# Mutating an antibody Fv against mannitol-specific phosphotransferase enzyme IIA

The target is the mannitol-specific phosphotransferase enzyme IIA component of *Mycoplasma pneumoniae*.

Target sequence: MKLLKNNIYINVYLKNKQEIFEFVFKKFKEDGAVLDSFLPAIVERDKAASVAIGNYLFLPHPVYDEIANIQKEKMVFIGLKDVINIDGQPIKFICGLALKGEHQMDALQSLAIAFSDPEEVEKLVKDKDLTQDKVLEFLAKHN

Starting heavy (HC) and light (LC) chains, each numbered sequentially: VH: QVQLVQSGAEVKKPGASVKVSCKAFGYTFKLYGIHWVRQAPGQGLEWVGWILMKKPFANYAQKFQGRVTMTRDTSISTAYMELSRLRSDDTAVYYCARFDLSMMYPDIWGQGTMVTVSS VL: DIQMTQSPSSVSASVGDRVTIACRASESFFAAVNWYQQRPGKAPQLLIYATSNLESGVPSRFSGSGSGTDFTLTINSLQPEDFATYYCQQIVSFVATFGGGTKLEIK

Computed backbone of the complex, before any changes:
């Protein structure tokens, strides 16, 4: 999994699912990583089955083989200012994926590993001094 | 067309081990995880754990820590669950069930494997 | 950990009846709930995911609702093939938890 430090945003205020999708899309669009069709693609993916997968994690991404809207691969990680509720789940962290094929599956697997320990996730949720480096250390653990 | 086919019924003595297999058909095995869930006779469903296929990382229910090992062989699209130091209350049907890595809940289930533990 | 309590543990009803099955989570995490149908001697099958979404091929007489700690499965106009046990289920922190089940018997 390759997440660049400058694609990690801390203390972001976002209040609902629509704002999250738009923020993720904007970050990818600014870098020329995605076409405009990426936004409705991640919205449709979430409608089929919620991307709020537990342990405070929300995972905007397109369907596995829907890659035509990705021009270059990028990931974004967002630490919210406040915990919010999405689809009945508490959410503190968002990881947006503009990845192709097996790279997407590798990232999803690595995120599942990193977020599988609820005690480590709770430590990250409660950390008032969260930094981009702490996020990278957390994601690398057990990977 | 998508299906999980499990190994046949097993009869074991207390103290033994059992290894149940779960072979996948009709989908790209490495893209999904596998849950293991058991059901004692006349009882409800009890989660045992899950395993990822591309990286062999497993997460076990606390109750089974130290007694269960989940493995897989991606070359034959097969997941395994091994339960050791069996006791009579391990008698159950053991199911494998596939999950999407982004959703985590079981969607397609194997037919089940009856494991009977008796003296 | 979340405990899932289903009620009733069993229900007897007639074809054509409306049946409601409840599932209560022990904590208010506002988690989504899945519902599974298990016919006698068969593996469970996914019926409803994320509280209210019907799985492909599931008849429209099934519906799910709820939020917070309280969730329901409703069968409108019960059919003979609906004889089964129904389980609610959540995944919280990557741990799957099932309710105790509700056995539906057709009179």
């Amino acid at each position: 999994m390759k997440l660049l430090k400058n694609n990690i945003y801390i203390n972001v205020y976002l209040k609902n699912k629509q704002e999250i999708f738009e923020f993720v899309f904007k970050k990818f669009k600014e870098d020329g990583a995605v076409l405009d069709s990426f936004l409705p693609a991640i919205v449709e993916r979430d409608k089929a089955a919620s991307v709020a997968i537990g342990n405070y994690l929300f995972l905007p991404h397109p369907v596995y083989d829907e890659i035509a809207n990705i021009q270059k691969e990028k990931m974004v990680f967002i630490g919210l200012k406040d915990v919010i509720n999405i689809d009945g789940q508490p959410i503190k962290f968002i990881c947006g994926l503009a990845l192709k094929g097996e790279h997407q599956m590798d990232a999803l697997q690595s995120l599942a590993i990193a977020f599988s320990d609820p005690e480590e996730v709770e430590k990250l949720v409660k950390d008032k001094d969260l930094t981009q480096d702490k996020v990278l250390e957390f994601l690398a653990k057990h990977n | 067309q998508v299906q999980l086919v499990q190994s046949g019924a097993e009869v074991k003595k207390p103290g033994a081990s059992v290894k149940v297999s779960c072979k996948a058909f009709g989908y790209t095995f490495k893209l999904y995880g596998i849950h293991w869930v058991r059901q004692a006779p006349g009882q409800g469903l009890e989660w045992v754990g899950w395993i990822l296929m591309k990286k062999p990382f497993a997460n076990y229910a606390q109750k089974f820590q130290g007694r269960v090992t989940m493995t897989r062989d991606t070359s034959i699209s097969t997941a395994y669950m091994e339960l050791s130091r069996l006791r009579s209350d391990d008698t159950a049907v053991y199911y494998c069930a596939r999950f999407d890595l982004s959703m985590m809940y079981p969607d397609i289930w194997g037919q089940g494997t009856m494991v009977t533990v008796s003296s | 950990d979340i405990q899932m309590t289903q009620s009733p543990s069993s229900v007897s009803a007639s074809v054509g009846d409306r049946v409601t099955i409840a599932c209560r989570a022990s904590e208010s995490f506002f988690a989504a709930v899945n519902w599974y149908q298990q016919r006698p001697g068969k593996a469970p099958q996914l019926l409803i995911y994320a509280t209210s979404n019907l799985e492909s091929g599931v008849p429209s007489r099934f519906s799910g609702s709820g939020s917070g700690t309280d969730f329901t499965l409703t069968i409108n106009s019960l059919q003979p093939e609906d004889f089964a046990t129904y389980y609610c289920q959540q995944i919280v922190s990557f741990v799957a938890t099932f309710g105790g089940g509700t056995k539906l018997e057709i009179k």

All structures and changes in binding here are predicted, not measured.

## LC F30L

Introducing LC F30L leaves predicted binding essentially unchanged, so the starting design remains the reference. In CDR-L1, leucine packs against target D87 and G88 but lacks the phenylalanine's backbone hydrogen bonds to G88 and Q89. The pose shifts, and those bonds appear dispensable.

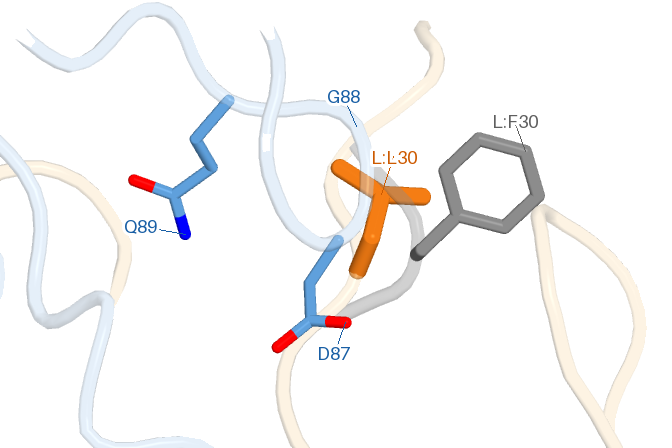
LC F30L near target D87, G88 and Q89, with the old binder overlaid on the new pose (old side chain gray, new orange, target blue). Here and below, any dashes link polar atoms that lie close in one sampled model; a bond that most other predictions lack is treated as absent in the text.

## HC L52Y/K54N with LC F30T/F94Y

With these four mutations, predicted binding goes down. In the reference, HC K54 forms salt bridges with target E102 and D106, while LC F94 sits against target I53, A112 and F115. The variant cannot be placed reliably, so the cause stays open.

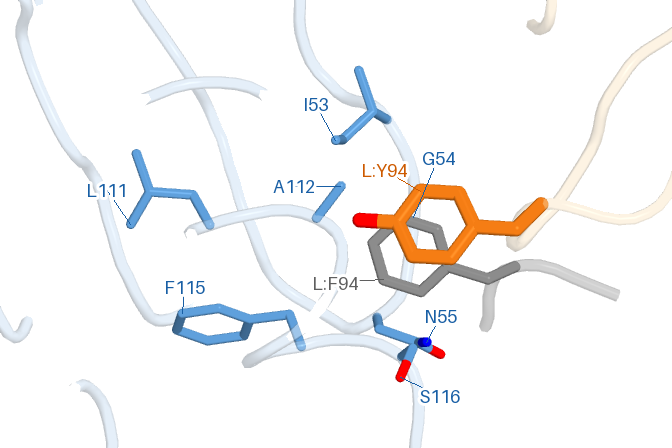
LC F94Y with target I53, N55, A112, F115 and S116.

## HC L101F

Relative to the reference, HC L101F seems to slightly favor the modelled complex. This CDR-H3 leucine only grazes the target, whereas phenylalanine rests against target L108 and A112. The larger ring probably reaches this hydrophobic helix surface better. The variant becomes the reference.

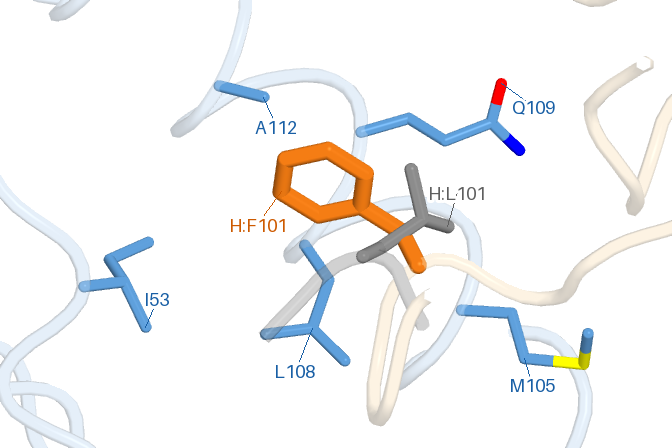
HC L101F with target M105, L108, Q109 and A112.

## HC K54Y with LC A31S

This pair is predicted to lower affinity and is dropped. In CDR-H2, tyrosine still touches target D106 but loses the lysine's salt bridge to it and hydrogen bond to target S110. LC S31 hardly reaches the target, so the lost charge is the likelier cause.

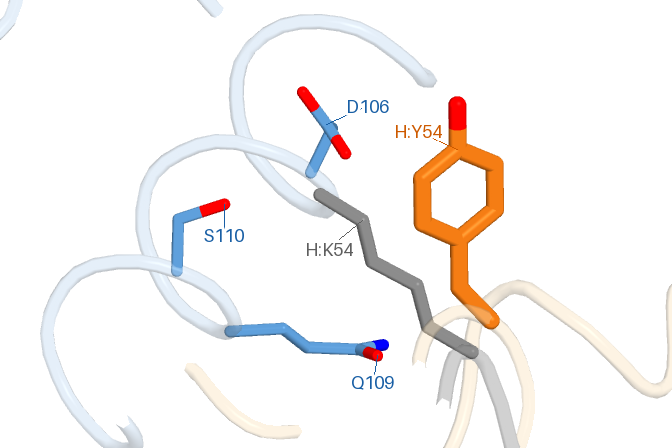
HC K54Y with target D106, Q109 and S110.

## HC L31Y/K54T/F101I with LC S93H

Between this variant and the reference, neither is the better predicted binder. HC Y31 and LC H93 hydrogen bond to target Y64 and N55 respectively, and HC I101 still touches target L108. HC T54 gives up the salt bridge to target D106, but HC K55 takes it over, which may cushion the loss.

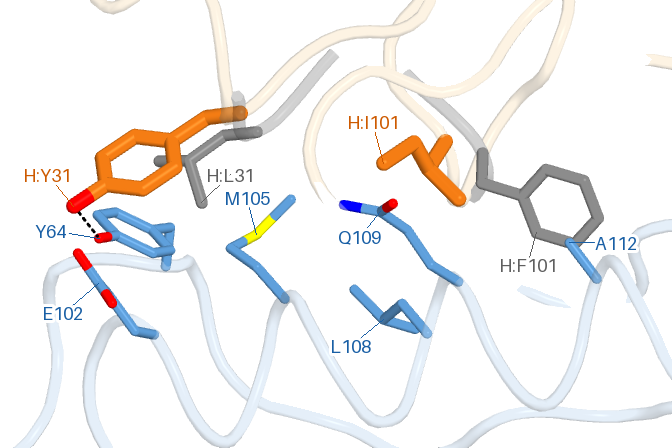
HC L31Y/F101I near target Y64, M105 and L108, with the old binder overlaid on the new pose.

## HC S102Y

HC S102Y is neutral for predicted binding. Tyrosine keeps this CDR-H3 position's backbone hydrogen bond to target R45 and adds packing against R45, H61 and V63. Contacts lost elsewhere may offset the gain, and serine stays.

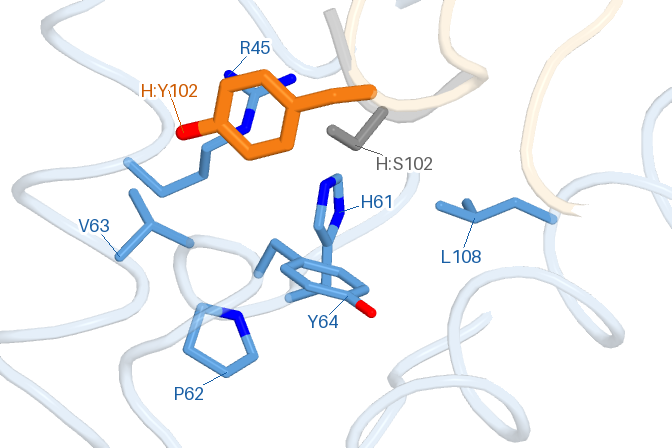
HC S102Y with target R45, H61 and V63.

## HC L31N

When HC L31N enters the reference, computed binding hardly moves. The CDR-H1 leucine lies against target E102 and M105, which asparagine only brushes. That packing apparently contributes little.

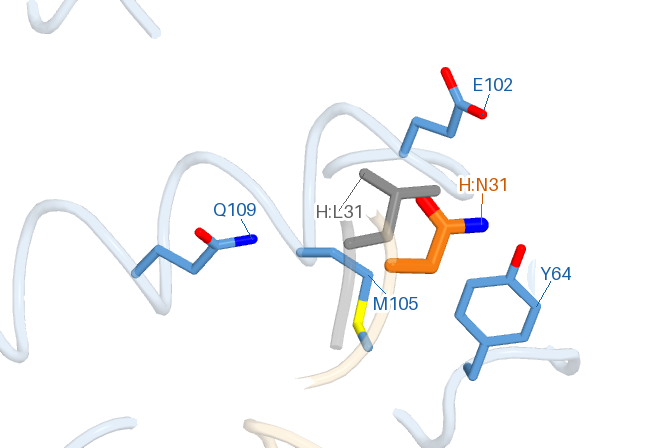
HC L31N with target Y64, E102, M105 and Q109.

## HC L31N/M103F

For HC L31N/M103F, predicted binding moves neither up nor down. HC N31 now hydrogen bonds to target E102. In CDR-H3, phenylalanine keeps the methionine's contact with target A49 and extends to R45, but the reference stands.

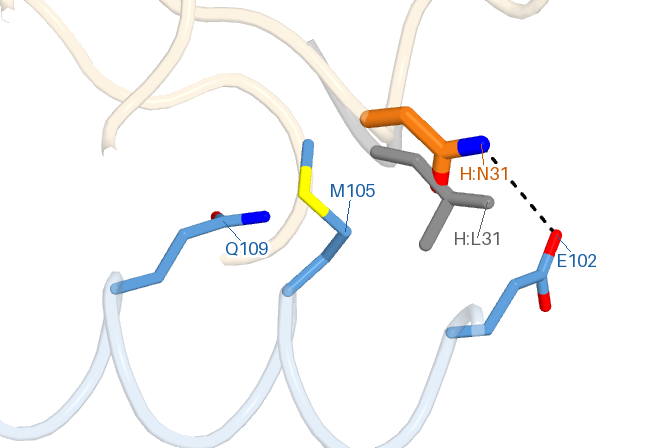
HC L31N with target E102, M105 and Q109.

## HC L31N/K55Y/M103F with LC V92L

Compared with the reference, this set seems to strongly favor the modelled complex, and all four mutations carry forward. HC Y55 trades the lysine's contacts with target H142 and N143 for packing along Q109, while keeping I113. In CDR-L3, LC L92 reaches target I53 and Q89, where valine only skimmed Q89. HC F103 covers target R45, A48 and A49, and HC N31 touches target M105.

Since HC L31N/M103F alone is neutral, the gain probably needs HC K55Y, LC V92L or both, perhaps through broader nonpolar packing.

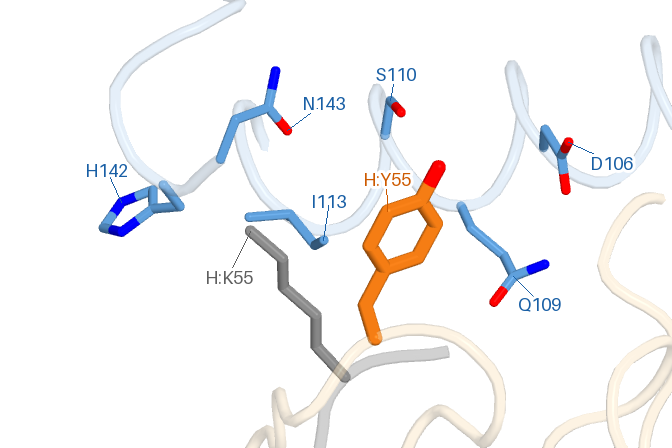
HC K55Y with target Q109, I113, H142 and N143.

## HC K54R/Y55R with LC F29I/F30G

This variant is predicted to preserve affinity and is not adopted. HC R54 pairs with target E102 as well as D106, and HC R55 keeps target I113 while reaching the backbone of H142 and N143. Removing both CDR-L1 rings loosens contact with target D87 and G88, so gains and losses may cancel.

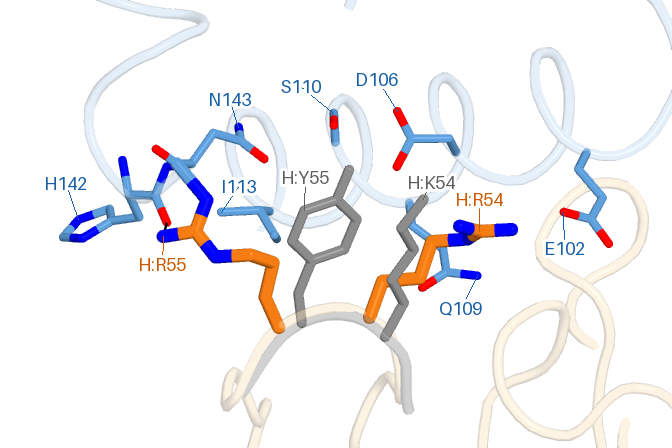
HC K54R/Y55R with target E102, D106, I113, H142 and N143.

## HC K30S/L52H/F103Y with LC F30H

Of this variant and the reference, the reference is by far the better predicted binder. HC S30 and H52 gain hydrogen bonds to target Q109, and LC H30 to the target backbone at S50 and A52. However, HC Y103 loses target A48 and A49. Its hydroxyl may suit that small nonpolar patch poorly, though no single mutation can be blamed.

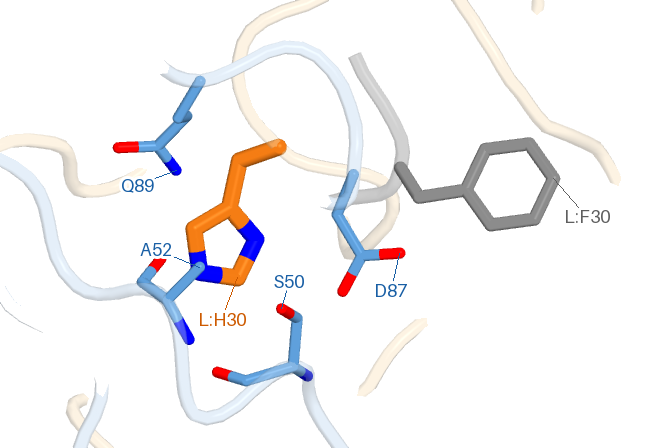
LC F30H with target S50, A52, D87 and Q89.

## HC K54R/F103L

HC K54R/F103L badly hurts predicted binding, and no dependable pose emerges. HC R54 was tolerated in an earlier combination, so suspicion falls on HC L103, which may not cover target R45, A48 and A49 as the ring does.

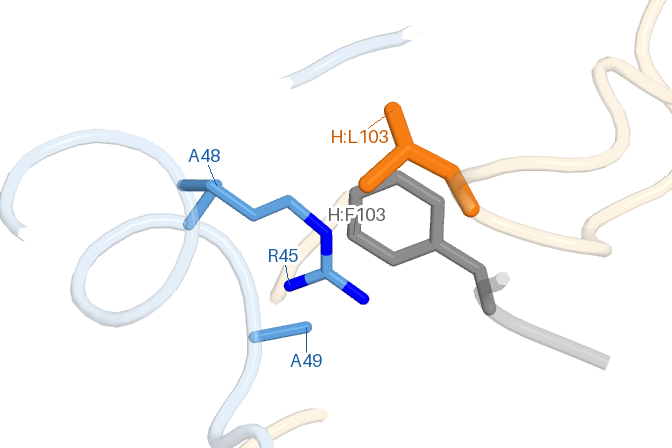
HC F103L with target R45, A48 and A49.

## HC M104R

Adding HC M104R to the reference weakens predicted binding. The CDR-H3 methionine has no stable target contact, while arginine reaches target I53. Other contacts slip, including HC F101 with target M105, but they do not clearly explain the decline.

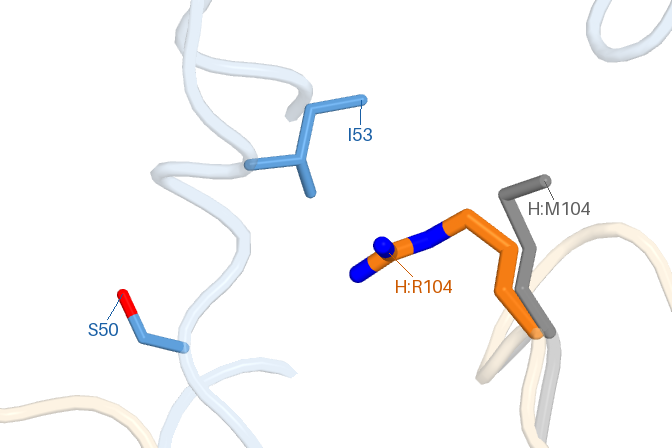
HC M104R with target S50 and I53.

## HC L52A/M104R

With HC L52A/M104R, predicted binding edges upward, and both mutations join the reference. HC A52 still touches target Q109 and I113, and HC R104 again meets target I53. The backbones of HC K30, M53 and K54 gain hydrogen bonds to target Q109.

Because HC M104R alone is unfavorable, alanine earns the credit in this background. A smaller side chain may let CDR-H2 settle closer to the helix.

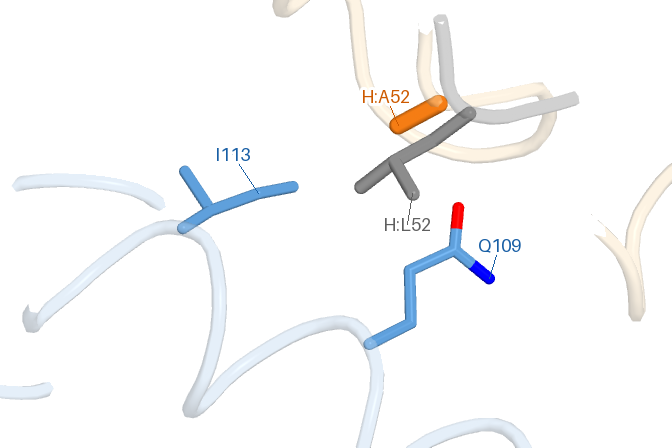
HC L52A with target Q109 and I113.

## HC N31H/R104I with LC A32F/S93Y

This combination is computed to be affinity-preserving, leaving the reference in place. LC Y93 keeps the serine's backbone bond to target I53 and spreads across N55, A112, F115 and S116. The other three positions retain their packing partners, but HC Y55 loses hydrogen bonds to target D106 and S110. The wider contact brings no net benefit.

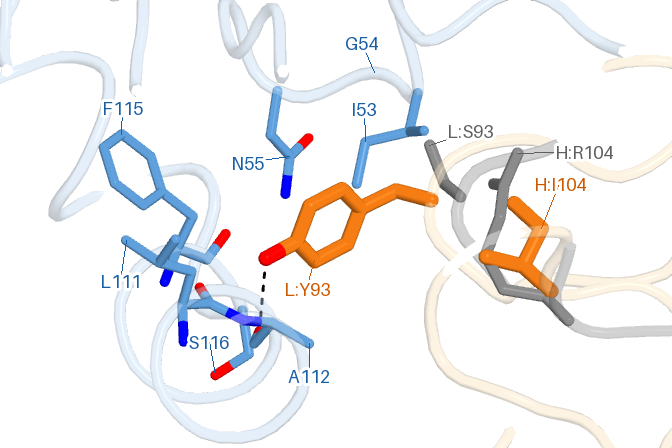
LC S93Y and HC R104I with target I53, N55, A112 and F115.

## HC Y55R/S102D

Neither HC Y55R/S102D nor the reference comes out ahead in predicted binding. HC D102 turns the serine's hydrogen bonding with target R45 into a salt bridge. HC R55 keeps target I113 but abandons D106, Q109 and S110 for N143. The effects may balance, and neither mutation is kept.

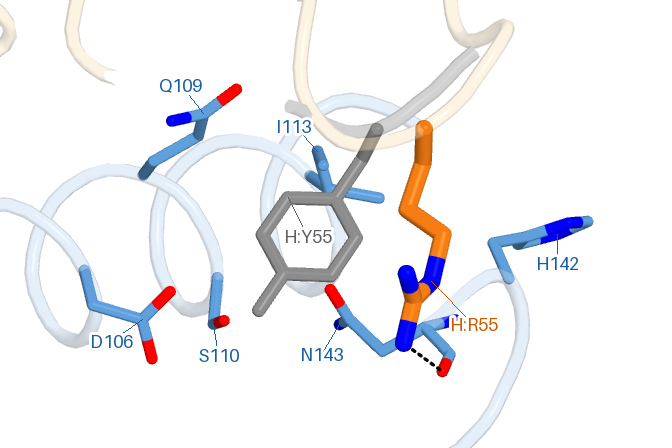
HC Y55R with target D106, S110, I113 and N143.

## LC S28Y

LC S28Y makes no real difference to predicted binding and is set aside. Serine just grazes target D87, and tyrosine just grazes G88. This CDR-L1 position seems too peripheral for a ring to matter.

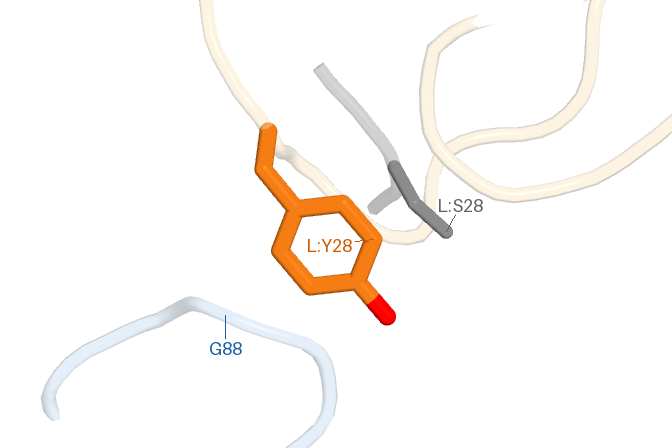
LC S28Y with target G88.

## HC M53Q/K54L/F101L with LC S93W

When these four mutations are introduced, predicted binding weakens sharply. They remove the HC K54 charge that pairs with target D106 and the HC F101 ring beside target L108, and add bulk near target I53. Without a trustworthy pose, these remain only possible causes.

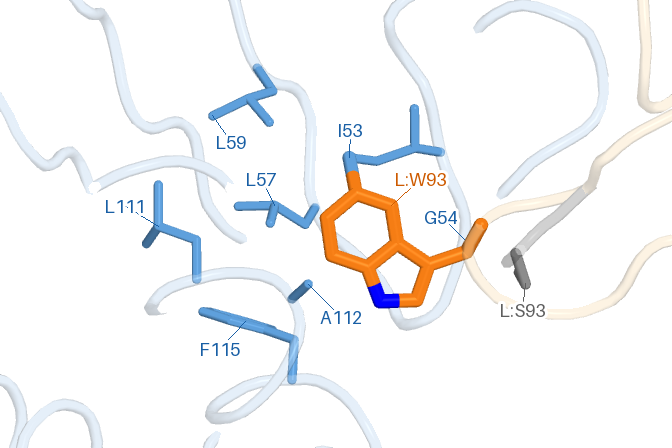
LC S93W with target I53, G54, L111, A112 and F115.

## The final design

The best design carries HC L31N/L52A/K55Y/L101F/M103F/M104R and LC V92L. It is predicted to bind far better than the start, with a confidently modelled interface.

Final sequence: VH: QVQLVQSGAEVKKPGASVKVSCKAFGYTFKNYGIHWVRQAPGQGLEWVGWIAMKYPFANYAQKFQGRVTMTRDTSISTAYMELSRLRSDDTAVYYCARFDFSFRYPDIWGQGTMVTVSS VL: DIQMTQSPSSVSASVGDRVTIACRASESFFAAVNWYQQRPGKAPQLLIYATSNLESGVPSRFSGSGSGTDFTLTINSLQPEDFATYYCQQILSFVATFGGGTKLEIK

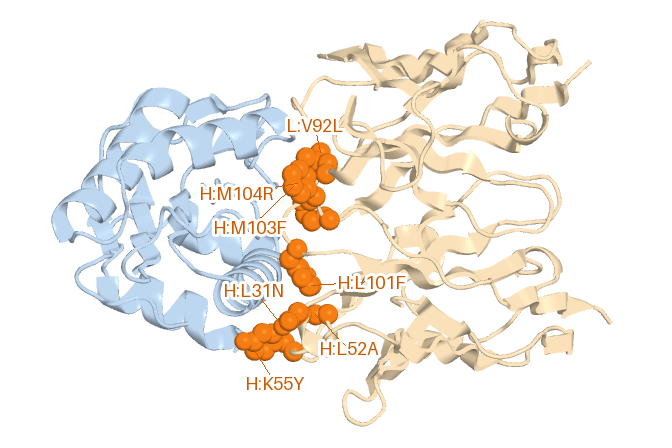
The final complex, with the target pale blue, the binder pale orange and the mutated side chains as orange spheres.

## What this target wants from a binder

The predictions favor a close fit along the target helix from E102 to S116. That means phenylalanine at HC 101 against target L108 and A112 and, at least alongside HC R104, a small residue at HC 52, with the neighboring backbone bonding to target Q109. A positive charge near target D106, usually from HC 54, also seems useful. At HC 55, tyrosine and arginine both reach target I113 and appear acceptable.

Elsewhere, the favored designs put phenylalanine at HC 103 over target R45, A48 and A49, and a hydrogen-bonding residue at HC 102 beside target R45. They keep LC F94 against target I53 and A112 and carry leucine at LC 92, although neither is tested alone.

The predictions argue against leucine or tyrosine at HC 103 and against leaving target D106 without a charged partner, with the caveat that both lessons come from combined mutations. HC M104R on its own is also disfavored. Extra aromatic bulk at HC 102 or LC 28 brings no predicted gain, so a bigger side chain or a new contact is not enough reason to keep a mutation.